The target is the Fe2OG dioxygenase domain of prolyl 4-hydroxylase 1 from Arabidopsis thaliana.

Target sequence: NGELIQVLRYEPQQFYKPHHDYFADTFNLKRGGQRVATMLMYLTDDVEGGETYFPLAGDGDCTCGGKIMKGISVKPTKGDAVLFWSMGLDGQSDPRSIHGGCEVLSGEKWSATKWMRQ

Starting minibinder: GEFIFRIGGFEVEIIAIDPDDDFFDLLSNIFIIIRARRLPPDEDDNEEEEEIEFIDIFEEIMDSLEKLFEEAER

Predicted complex (target, then binder):
């Protein structure tokens, strides 16, 4: 069972700071269990910036909203999705899946997100 | 390894950080990219205003992964 799909629209200058999808509170856990994976679907092309940014993944550099940042970023390309795990193989949260939305520099970013729960 | 397959008029490619992974090793990656592209228009149907059904394709993929994850937990 998964959660309902959330559709988000980002305009230029909008961003989301890094966060983790793993629930830390009992209210959300009781409603449907812990999130184990996230599917983030990119619905639009012609977006500058707007990368999905994983600050704790890898040891290299990436571009995030026109800035060089440490971590990995994924460009928003229509028809692509990023699937990432919030729960490790040991059942604990995996901080490497902490992610954010980089600033949109031009265009309009539309995305859809679906969470897989236990 | 890379996995390429076809679903509902789309070619779907699974892209891992390490290209030598098999499918089950993909579950150990931090993340993977799933790339869906509408198949080439040898049918020449690009003049219609078509609804992009990427969400439906990705939902099928997510459902399949949920089954695999449940098997891995048992």
């Amino acid at each position: 069972n998964g959660e309902l799909i959330q559709v988000l629209r980002y305009e230029p200058q909008q961003f989301y700071k890094p966060h983790h999808d793993y629930f830390a509170d009992t209210f959300n856990l009781k409603r449907g269990g812990q999130r184990v994976a996230t599917m983030l679907m990119y619905l639009t092309d012609d977006v500058e910036g707007g990368e999905t940014y994983f600050p704790l993944a890898g040891d290299g550099d990436c571009t995030c909203g026109g800035k060089i940042m440490k971590g990995i970023s994924v460009k928003p390309t229509k028809g692509d999705a990023v699937l990432f795990w919030s729960m490790g193989l040991d059942g604990q949260s995996d901080p490497r899946s902490i992610h954010g939305g980089c600033e949109v520099l031009s265009g309009e970013k539309w995305s859809a997100t679906k969470w897989m729960r236990q | 390894g890379e996995f390429i397959f076809r679903i509902g008029g789309f070619e779907v490619e699974i892209i891992a950080i390490d290209p030598d992974d098999d499918f089950f090793d993909l579950l150990s990656n931090i993340f993977i990219i799933i790339r869906a592209r509408r198949l080439p228009p040898d049918e020449d149907d690009n003049e219609e205003e078509e609804e992009i059904e990427f969400i439906d394709i990705f939902e099928e993929i997510m459902d399949s992964l949920e089954k695999l994850f449940e098997e891995a937990e048992r």

None of these binders has been made or assayed, so every structure and binding effect is a computed prediction.

## Variant 1

If you change the binder's leucine 27 to alanine and glutamate 73 to asparagine, what do you anticipate for binding?

Result: Essentially no predicted change. Leu27, in a loop, only grazes the target's Trp85, and Ala27 only grazes its Leu89. Helix position 73 makes no lasting contact either way, so there seems to be little to lose. The starting design remains the template, the best design so far, on which the next variant is built.

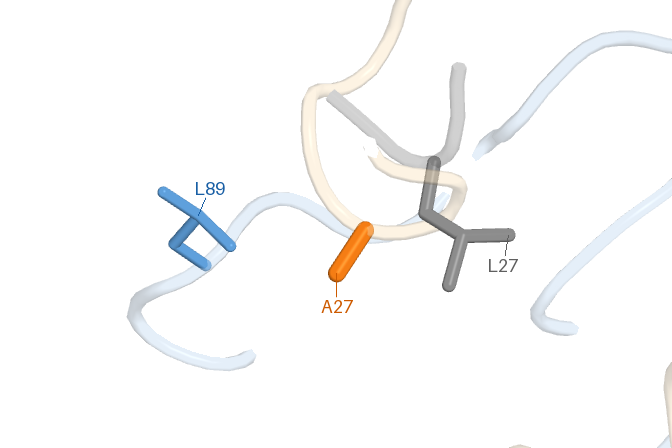
Leucine 27 to alanine near target Leu89, with the old binder laid onto the new pose, the old side chain gray, the new one orange and target residues blue. Dashes in these pictures mark polar contacts in a single prediction; the description keeps to bonds found in a majority of the models.

## Variant 2

Do isoleucine 32 to valine and phenylalanine 54 to arginine make a stronger or a weaker candidate?

Result: Stronger, the prediction says. Val32 keeps isoleucine's backbone hydrogen bond and side-chain contact with the target's Leu83, and its branched shape suits a strand. On the helix, Arg54 stays against target Gly79 but gives up phenylalanine's contact with Lys78. The binder's Leu26 also gains a backbone hydrogen bond to target Trp85. Neither substitution can be credited alone, and both enter the template.

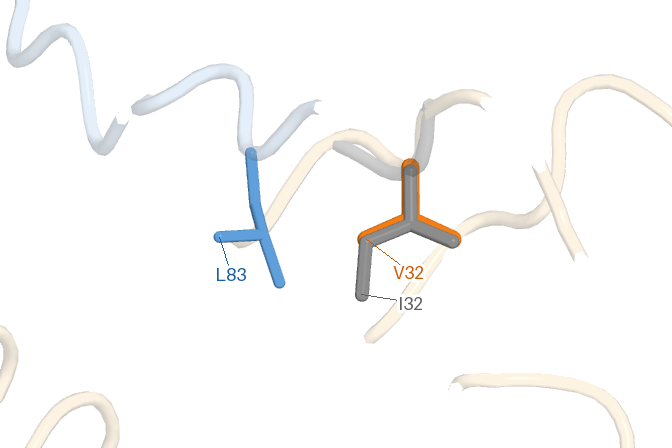
Isoleucine 32 to valine, with target Leu83.

## Variant 3

Which word fits binding after glutamate 51 to arginine, phenylalanine 69 to asparagine and alanine 72 to valine: stronger or weaker?

Result: Weaker, as modelled. Phe69 lies against the target's Val36, Trp85 and Leu89, a hydrophobic patch where the small, polar Asn69 finds no steady contact. Val72 loses alanine's touch on target Leu89, while position 51 stays against target Leu43. Losing the aromatic ring is the likeliest cause, though it is not tested alone. The template stands.

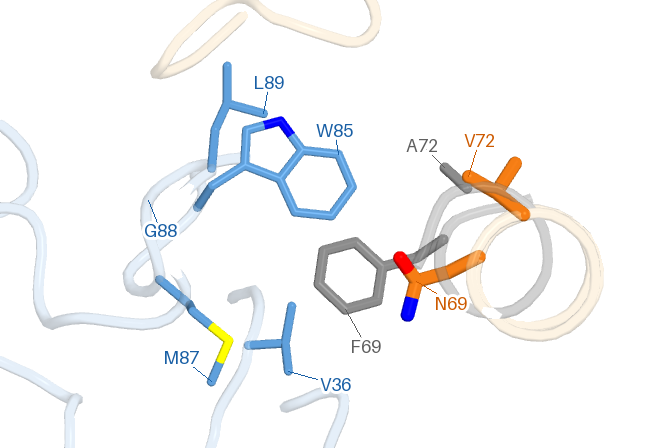
Phenylalanine 69 to asparagine and alanine 72 to valine, with target Val36, Trp85, Met87, Gly88 and Leu89.

## Variant 4

Are glutamate 47 to leucine, leucine 65 to aspartate and alanine 72 to asparagine likely to hurt the interaction?

Result: Yes, the predicted damage is severe. In the template, Glu47 forms a salt bridge with the target's Lys78, Leu65 rests on its Leu83 and Trp85, and Ala72 touches its Leu89. The variant cannot be placed reliably on the target, so its contacts are unknown. Burying aspartate's charge against a hydrophobic surface is a plausible cause, but the other substitutions may contribute. All are dropped.

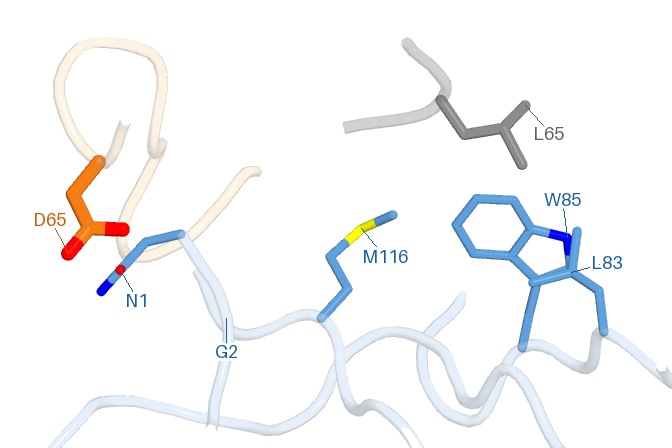
Leucine 65 to aspartate, with the variant laid onto the earlier pose near target Leu83, Trp85 and Met116.

## Variant 5

How does predicted affinity respond to isoleucine 34 to valine and glutamate 59 to isoleucine?

Result: Predicted affinity holds steady. Val34 preserves the strand's contacts with the target's Met39 and Leu83 and its backbone bond to Ala81. Ile59 still touches target Ile5 but cannot form glutamate's salt bridge with Lys114. The binder's Met62 now reaches that lysine, and the bridge appears dispensable here. The template is unchanged.

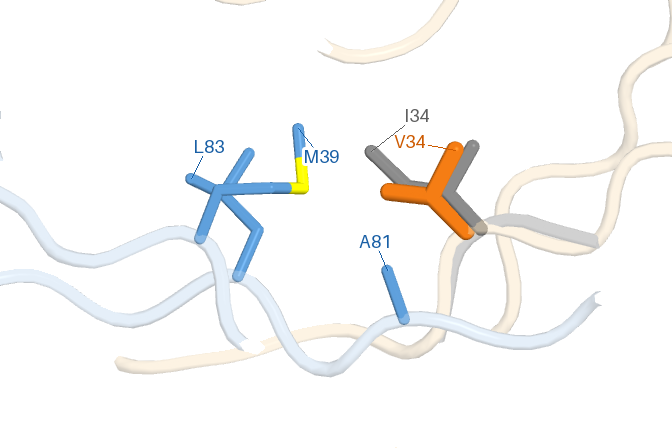
Isoleucine 34 to valine, with target Met39, Ala81 and Leu83.

## Variant 6

Weaker or stronger: the binder with isoleucine 33 to leucine and glutamate 59 to lysine?

Result: Neither, by prediction. On the strand, Leu33 keeps contact with the target's Asp80 but loses its Val74. Lys59 forfeits the salt bridge yet still lies against target Ile5 and Lys114. Since even a charge reversal is tolerated, the hydrocarbon part of this side chain may matter more than its tip. Neither substitution is kept.

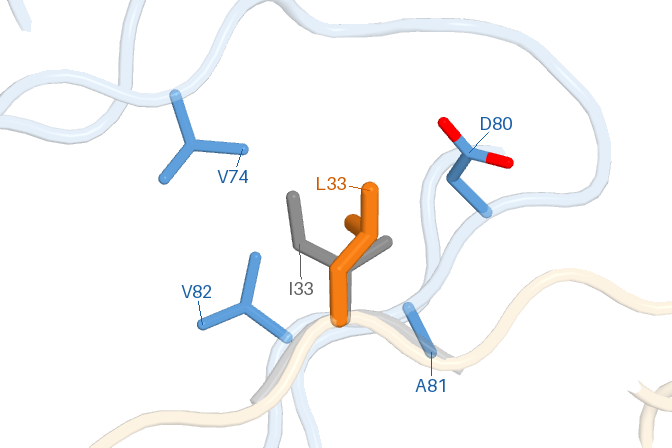
Isoleucine 33 to leucine, with target Val74, Asp80, Ala81 and Val82.

## Variant 7

What would you expect from isoleucine 55 to tyrosine together with glutamate 66 to glutamine?

Result: Much the same predicted binding. The larger Tyr55 keeps the target's Met41 and also reaches its Ile5, which the binder's Glu59 now leaves. Gln66 stays against target Met116 and moves its hydrogen bond from the backbone of Asn1 to that of Arg117. These look like even trades, and the template stays.

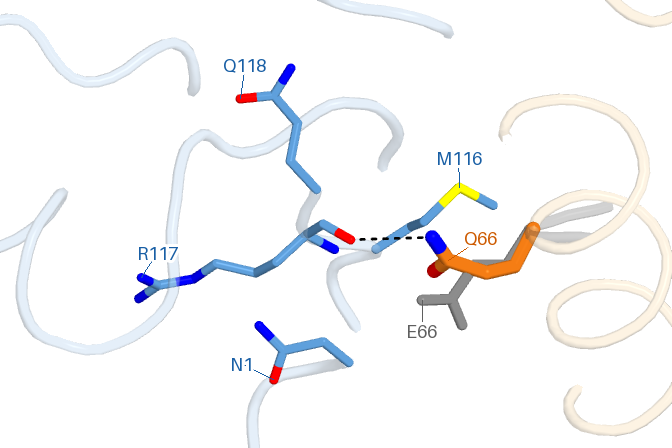
Glutamate 66 to glutamine, with target Asn1, Met116, Arg117 and Gln118.

## Variant 8

Is the binder a stronger or a weaker candidate with isoleucine 30 to proline and phenylalanine 31 to valine?

Result: Stronger, according to the model. Pro30, just before the strand, keeps the contact with the target's Arg96 and the backbone bond to its Trp85, since proline's carbonyl can still accept a hydrogen bond. Val31 retains target Phe54 and Ile72 but loses Ala57 and Phe84. Further off, the binder's Phe69 gains target Met87.

The shrinking contacts at position 31 do not explain the gain. Perhaps rigid proline and strand-favoring valine hold the backbone ready for pairing. Both join the template.

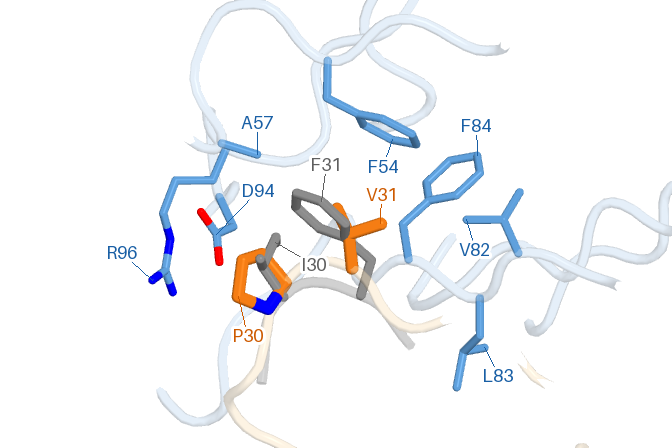
Phenylalanine 31 to valine and isoleucine 30 to proline, with target Phe54, Ala57, Phe84 and Arg96 among the residues drawn.

## Variant 9

Stronger or weaker: which describes asparagine 29 to threonine, phenylalanine 58 to leucine and leucine 65 to arginine?

Result: Far weaker, as predicted. Loop position 29 only brushes the target's Trp85 either way. Leu58 keeps target Met39 and Met41 but falls short of Ala81, and Arg65 keeps Trp85 but loses Leu83. The binder's Ala36 also loses its backbone bond to target Gly79. As in variant 4, a charge at position 65 may disrupt the hydrophobic center, although the smaller residue at 58 could share the blame. The template stands.

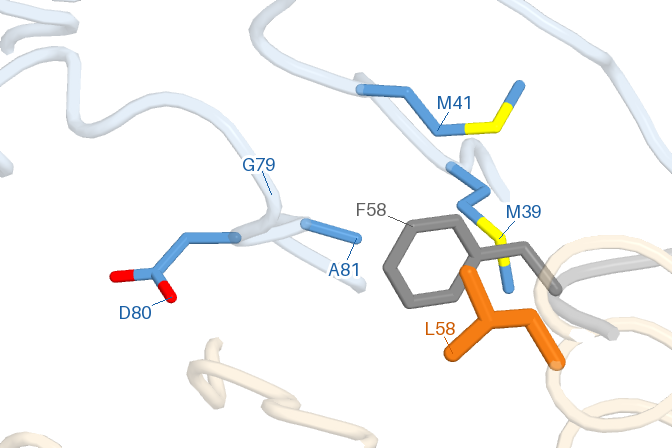
Phenylalanine 58 to leucine, with target Met39, Met41, Gly79, Asp80 and Ala81.

## Variant 10

Could you say whether valine 32 to lysine and phenylalanine 58 to methionine are likely to harm the interaction?

Result: Yes, they are predicted to harm it greatly. Lys32 keeps the backbone bond to the target's Leu83 but loses the side-chain contact that both valine and isoleucine make. Met58 touches the same target residues as phenylalanine: Met39, Met41 and Ala81. That points toward the charged lysine, though flexible methionine may also fill the space less well than a ring. Both are discarded.

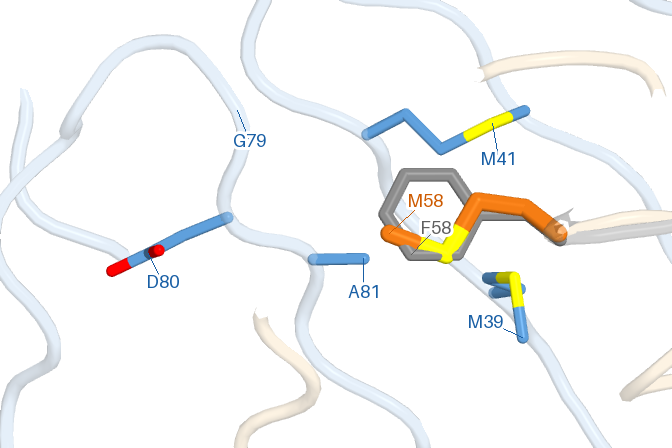
Phenylalanine 58 to methionine, with target Met39, Met41, Gly79, Asp80 and Ala81.

## Variant 11

What happens to predicted affinity with leucine 26 to isoleucine, isoleucine 34 to valine and glutamate 73 to methionine?

Result: Predicted affinity rises. Ile26 keeps the loop's backbone bond to the target's Trp85 and adds contact with its Leu83. Val34 leaves Leu83 but holds target Met39 and the backbone bond to Ala81. Met73 settles against target Leu89, which glutamate only skims. Val34 brings no gain in variant 5, nor does polar Asn73 in variant 1, so the new hydrophobic contacts at 26 and 73 are the likelier source. All three enter the template.

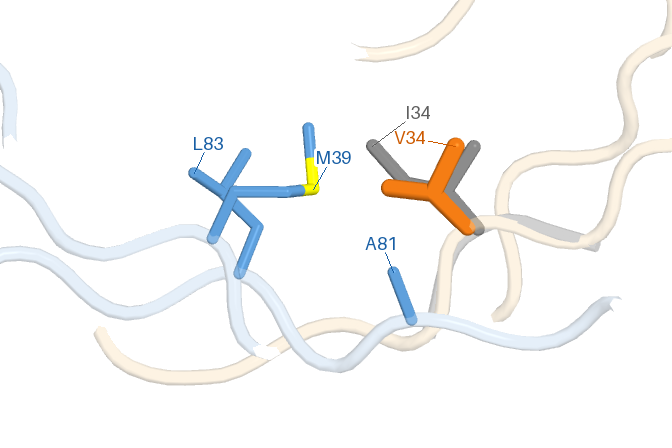
Isoleucine 34 to valine, with target Met39, Ala81 and Leu83.

## Variant 12

Weaker or stronger: isoleucine 17 to leucine with glutamate 66 to lysine?

Result: Neither; the predictions are about equal. Leu17, in a loop, touches the target's Ile72 as isoleucine does. Lys66 behaves like the earlier glutamine, lying along target Met116 and bonding to the backbone of Arg117 instead of Asn1. Position 66 seems to accept a long polar side chain of any charge. The template is unchanged.

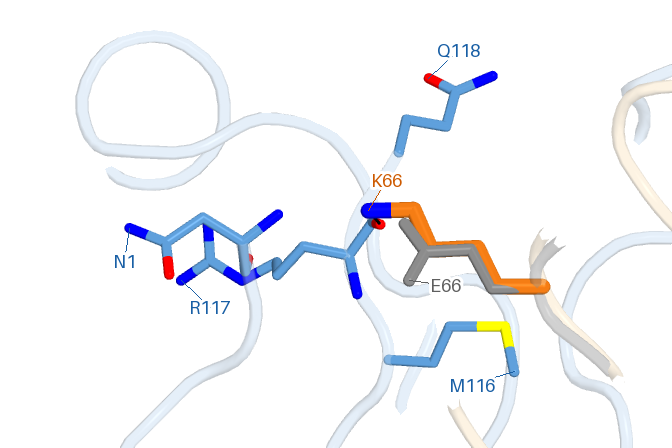
Glutamate 66 to lysine, with target Asn1, Met116, Arg117 and Gln118.

## Variant 13

Suppose you try valine 32 to threonine and alanine 36 to isoleucine. What outcome do you anticipate?

Result: A steep predicted decline. Thr32 moves its backbone bond from the target's Leu83 to Trp85, and hydrogen-bonds to target Asp94 and Arg96. Ile36 pairs with target Ala81 instead of Gly79, and the binder's Arg37 gains a salt bridge with target Asp80. The strand appears to have slipped by two residues, and the new polar contacts evidently do not compensate. Either threonine's hydroxyl or isoleucine's bulk could prompt the slip. Neither is kept.

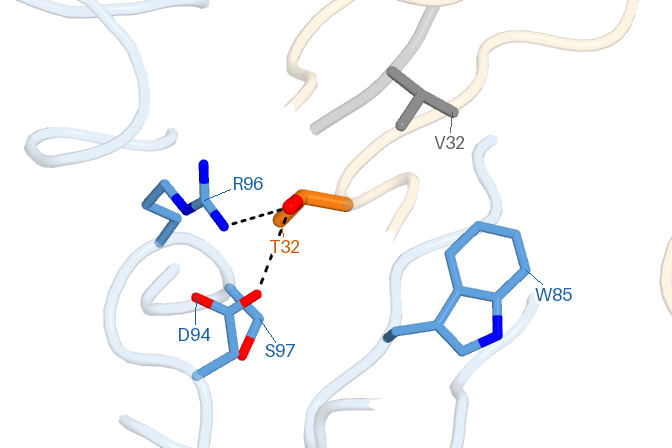
Valine 32 to threonine, with the old binder laid onto the new pose near target Trp85, Asp94, Arg96 and Ser97.

## Variant 14

Would isoleucine 17 to leucine with leucine 27 to alanine give a stronger or a weaker candidate?

Result: Weaker, the model suggests. Leu17 still meets the target's Ile72. Ala27 loses leucine's contact with target Trp85 and makes a backbone bond to Arg96, while the binder's Ile26 shifts from target Leu83 to Trp85. Leu17 appears harmless in variant 12, which implicates the alanine. Why then is alanine tolerated in variant 1? Probably because Leu27 only grazes Trp85 there, whereas here it rests against it. The template stays.

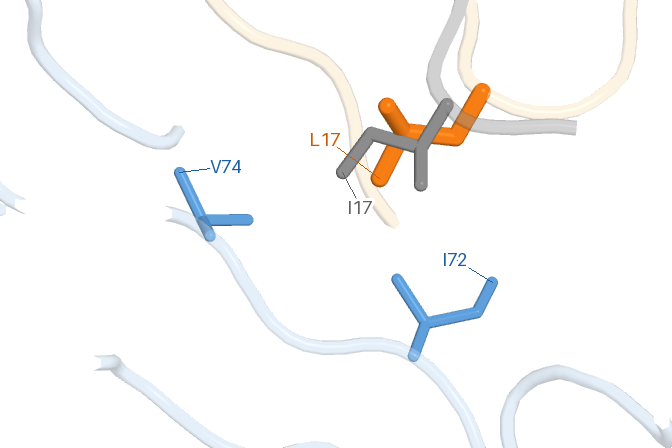
Isoleucine 17 to leucine, with target Ile72 and Val74.

## Variant 15

Pick the word for binding with isoleucine 17 to leucine and glutamate 51 to glutamine: stronger or weaker?

Result: Neither; predicted binding is about level. Leu17 again touches the target's Ile72, although the binder's Val31 loses that contact. Glu51, on the helix, only brushes target Leu43 and Lys78, whereas Gln51 leans on Leu43 and hydrogen-bonds to its backbone. A bond at the rim may gain little over one to water. The template is retained.

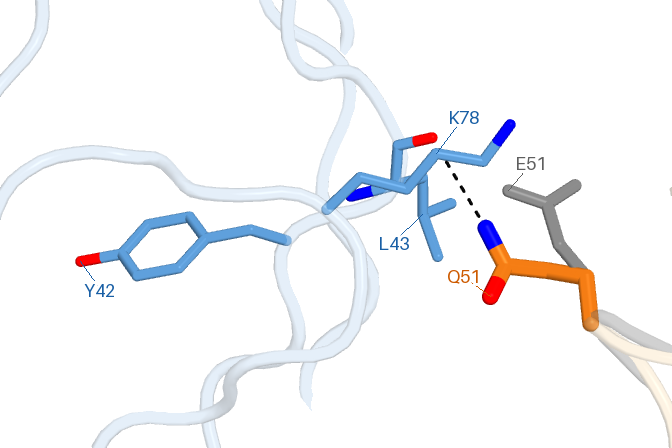
Glutamate 51 to glutamine, with target Tyr42, Leu43 and Lys78.

## Variant 16

Is the interaction likely to suffer from proline 30 to methionine and valine 31 to phenylalanine?

Result: Yes, it is predicted to weaken. Met30 keeps the backbone bond to the target's Trp85 and the contact with its Arg96, and adds side-chain contacts with Trp85 and Asp94. Phe31 keeps target Phe54 and regains Ala57 and Phe84, but loses Ile72. Broader contact again fails to help, which fits the idea from variant 8 that backbone shape matters more here. Proline and valine stay.

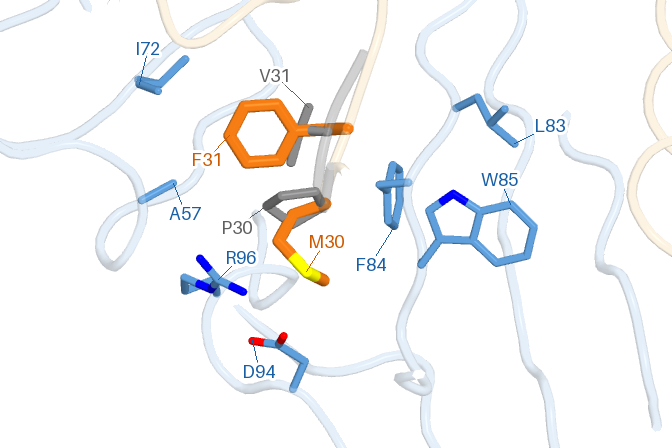
Valine 31 to phenylalanine and proline 30 to methionine, with target Ala57, Ile72, Phe84, Trp85, Asp94 and Arg96 among the residues drawn.

## Variant 17

How would you describe predicted affinity after leucine 27 to glutamine and isoleucine 55 to leucine?

Result: Predicted affinity falls. Leu55 preserves isoleucine's contact with the target's Met41. Gln27, like alanine in variant 14, gives up target Trp85 for a backbone bond to Arg96. The repetition suggests that this loop now relies on hydrophobic contact with the tryptophan. Neither substitution is adopted.

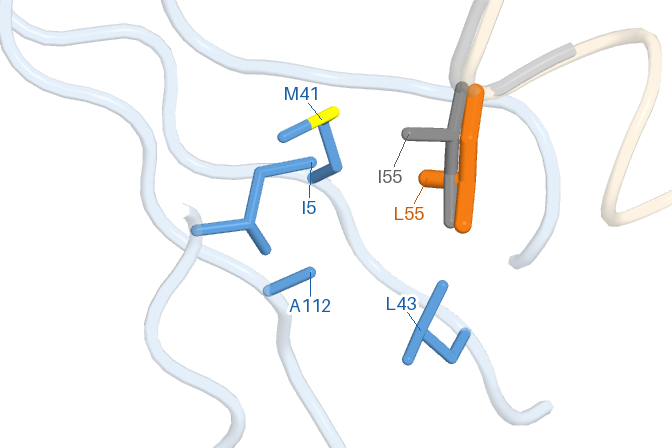
Isoleucine 55 to leucine, with target Ile5, Met41, Leu43 and Ala112.

## What the predictions favor

The best design overall is variant 11, with a confidently modelled interface and far better predicted binding than the start. It carries Ile26, Pro30, Val31, Val32, Val34, Arg54 and Met73.

Final sequence: GEFIFRIGGFEVEIIAIDPDDDFFDILSNPVVIVRARRLPPDEDDNEEEEEIERIDIFEEIMDSLEKLFEEAMR

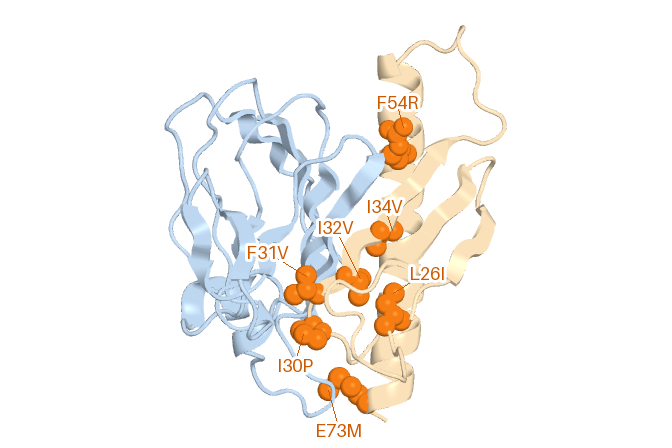
The whole final complex, with the target pale blue, the binder pale orange and the side chains that differ from the start as orange spheres.

The predictions favor a binder strand held in register, with positions 30, 32, 34 and 36 bonded to the backbone of the target's Trp85, Leu83, Ala81 and Gly79. They prefer proline and valine together at 30 and 31, a branched hydrophobic residue at 32 and 34, and probably a small one at 36. In the preceding loop, Ile26 and Leu27 cover target Leu83 and Trp85.

On the helix, they favor hydrophobic side chains: Phe58 against the target's Met39, Met41 and Ala81, Met62 against its Met39 and Met116, Leu65 against its Leu83 and Trp85, and Phe69 and Met73 around its Leu89. Binder positions 59 and 66 tolerate even a reversed charge.

Since substitutions are always tested together, the cautions are inferences. The predictions argue against charged or polar residues at binder positions 32, 65 and 69, against giving up the ring at 58, and against replacing Leu27 with a small or polar residue once it rests on the target's Trp85.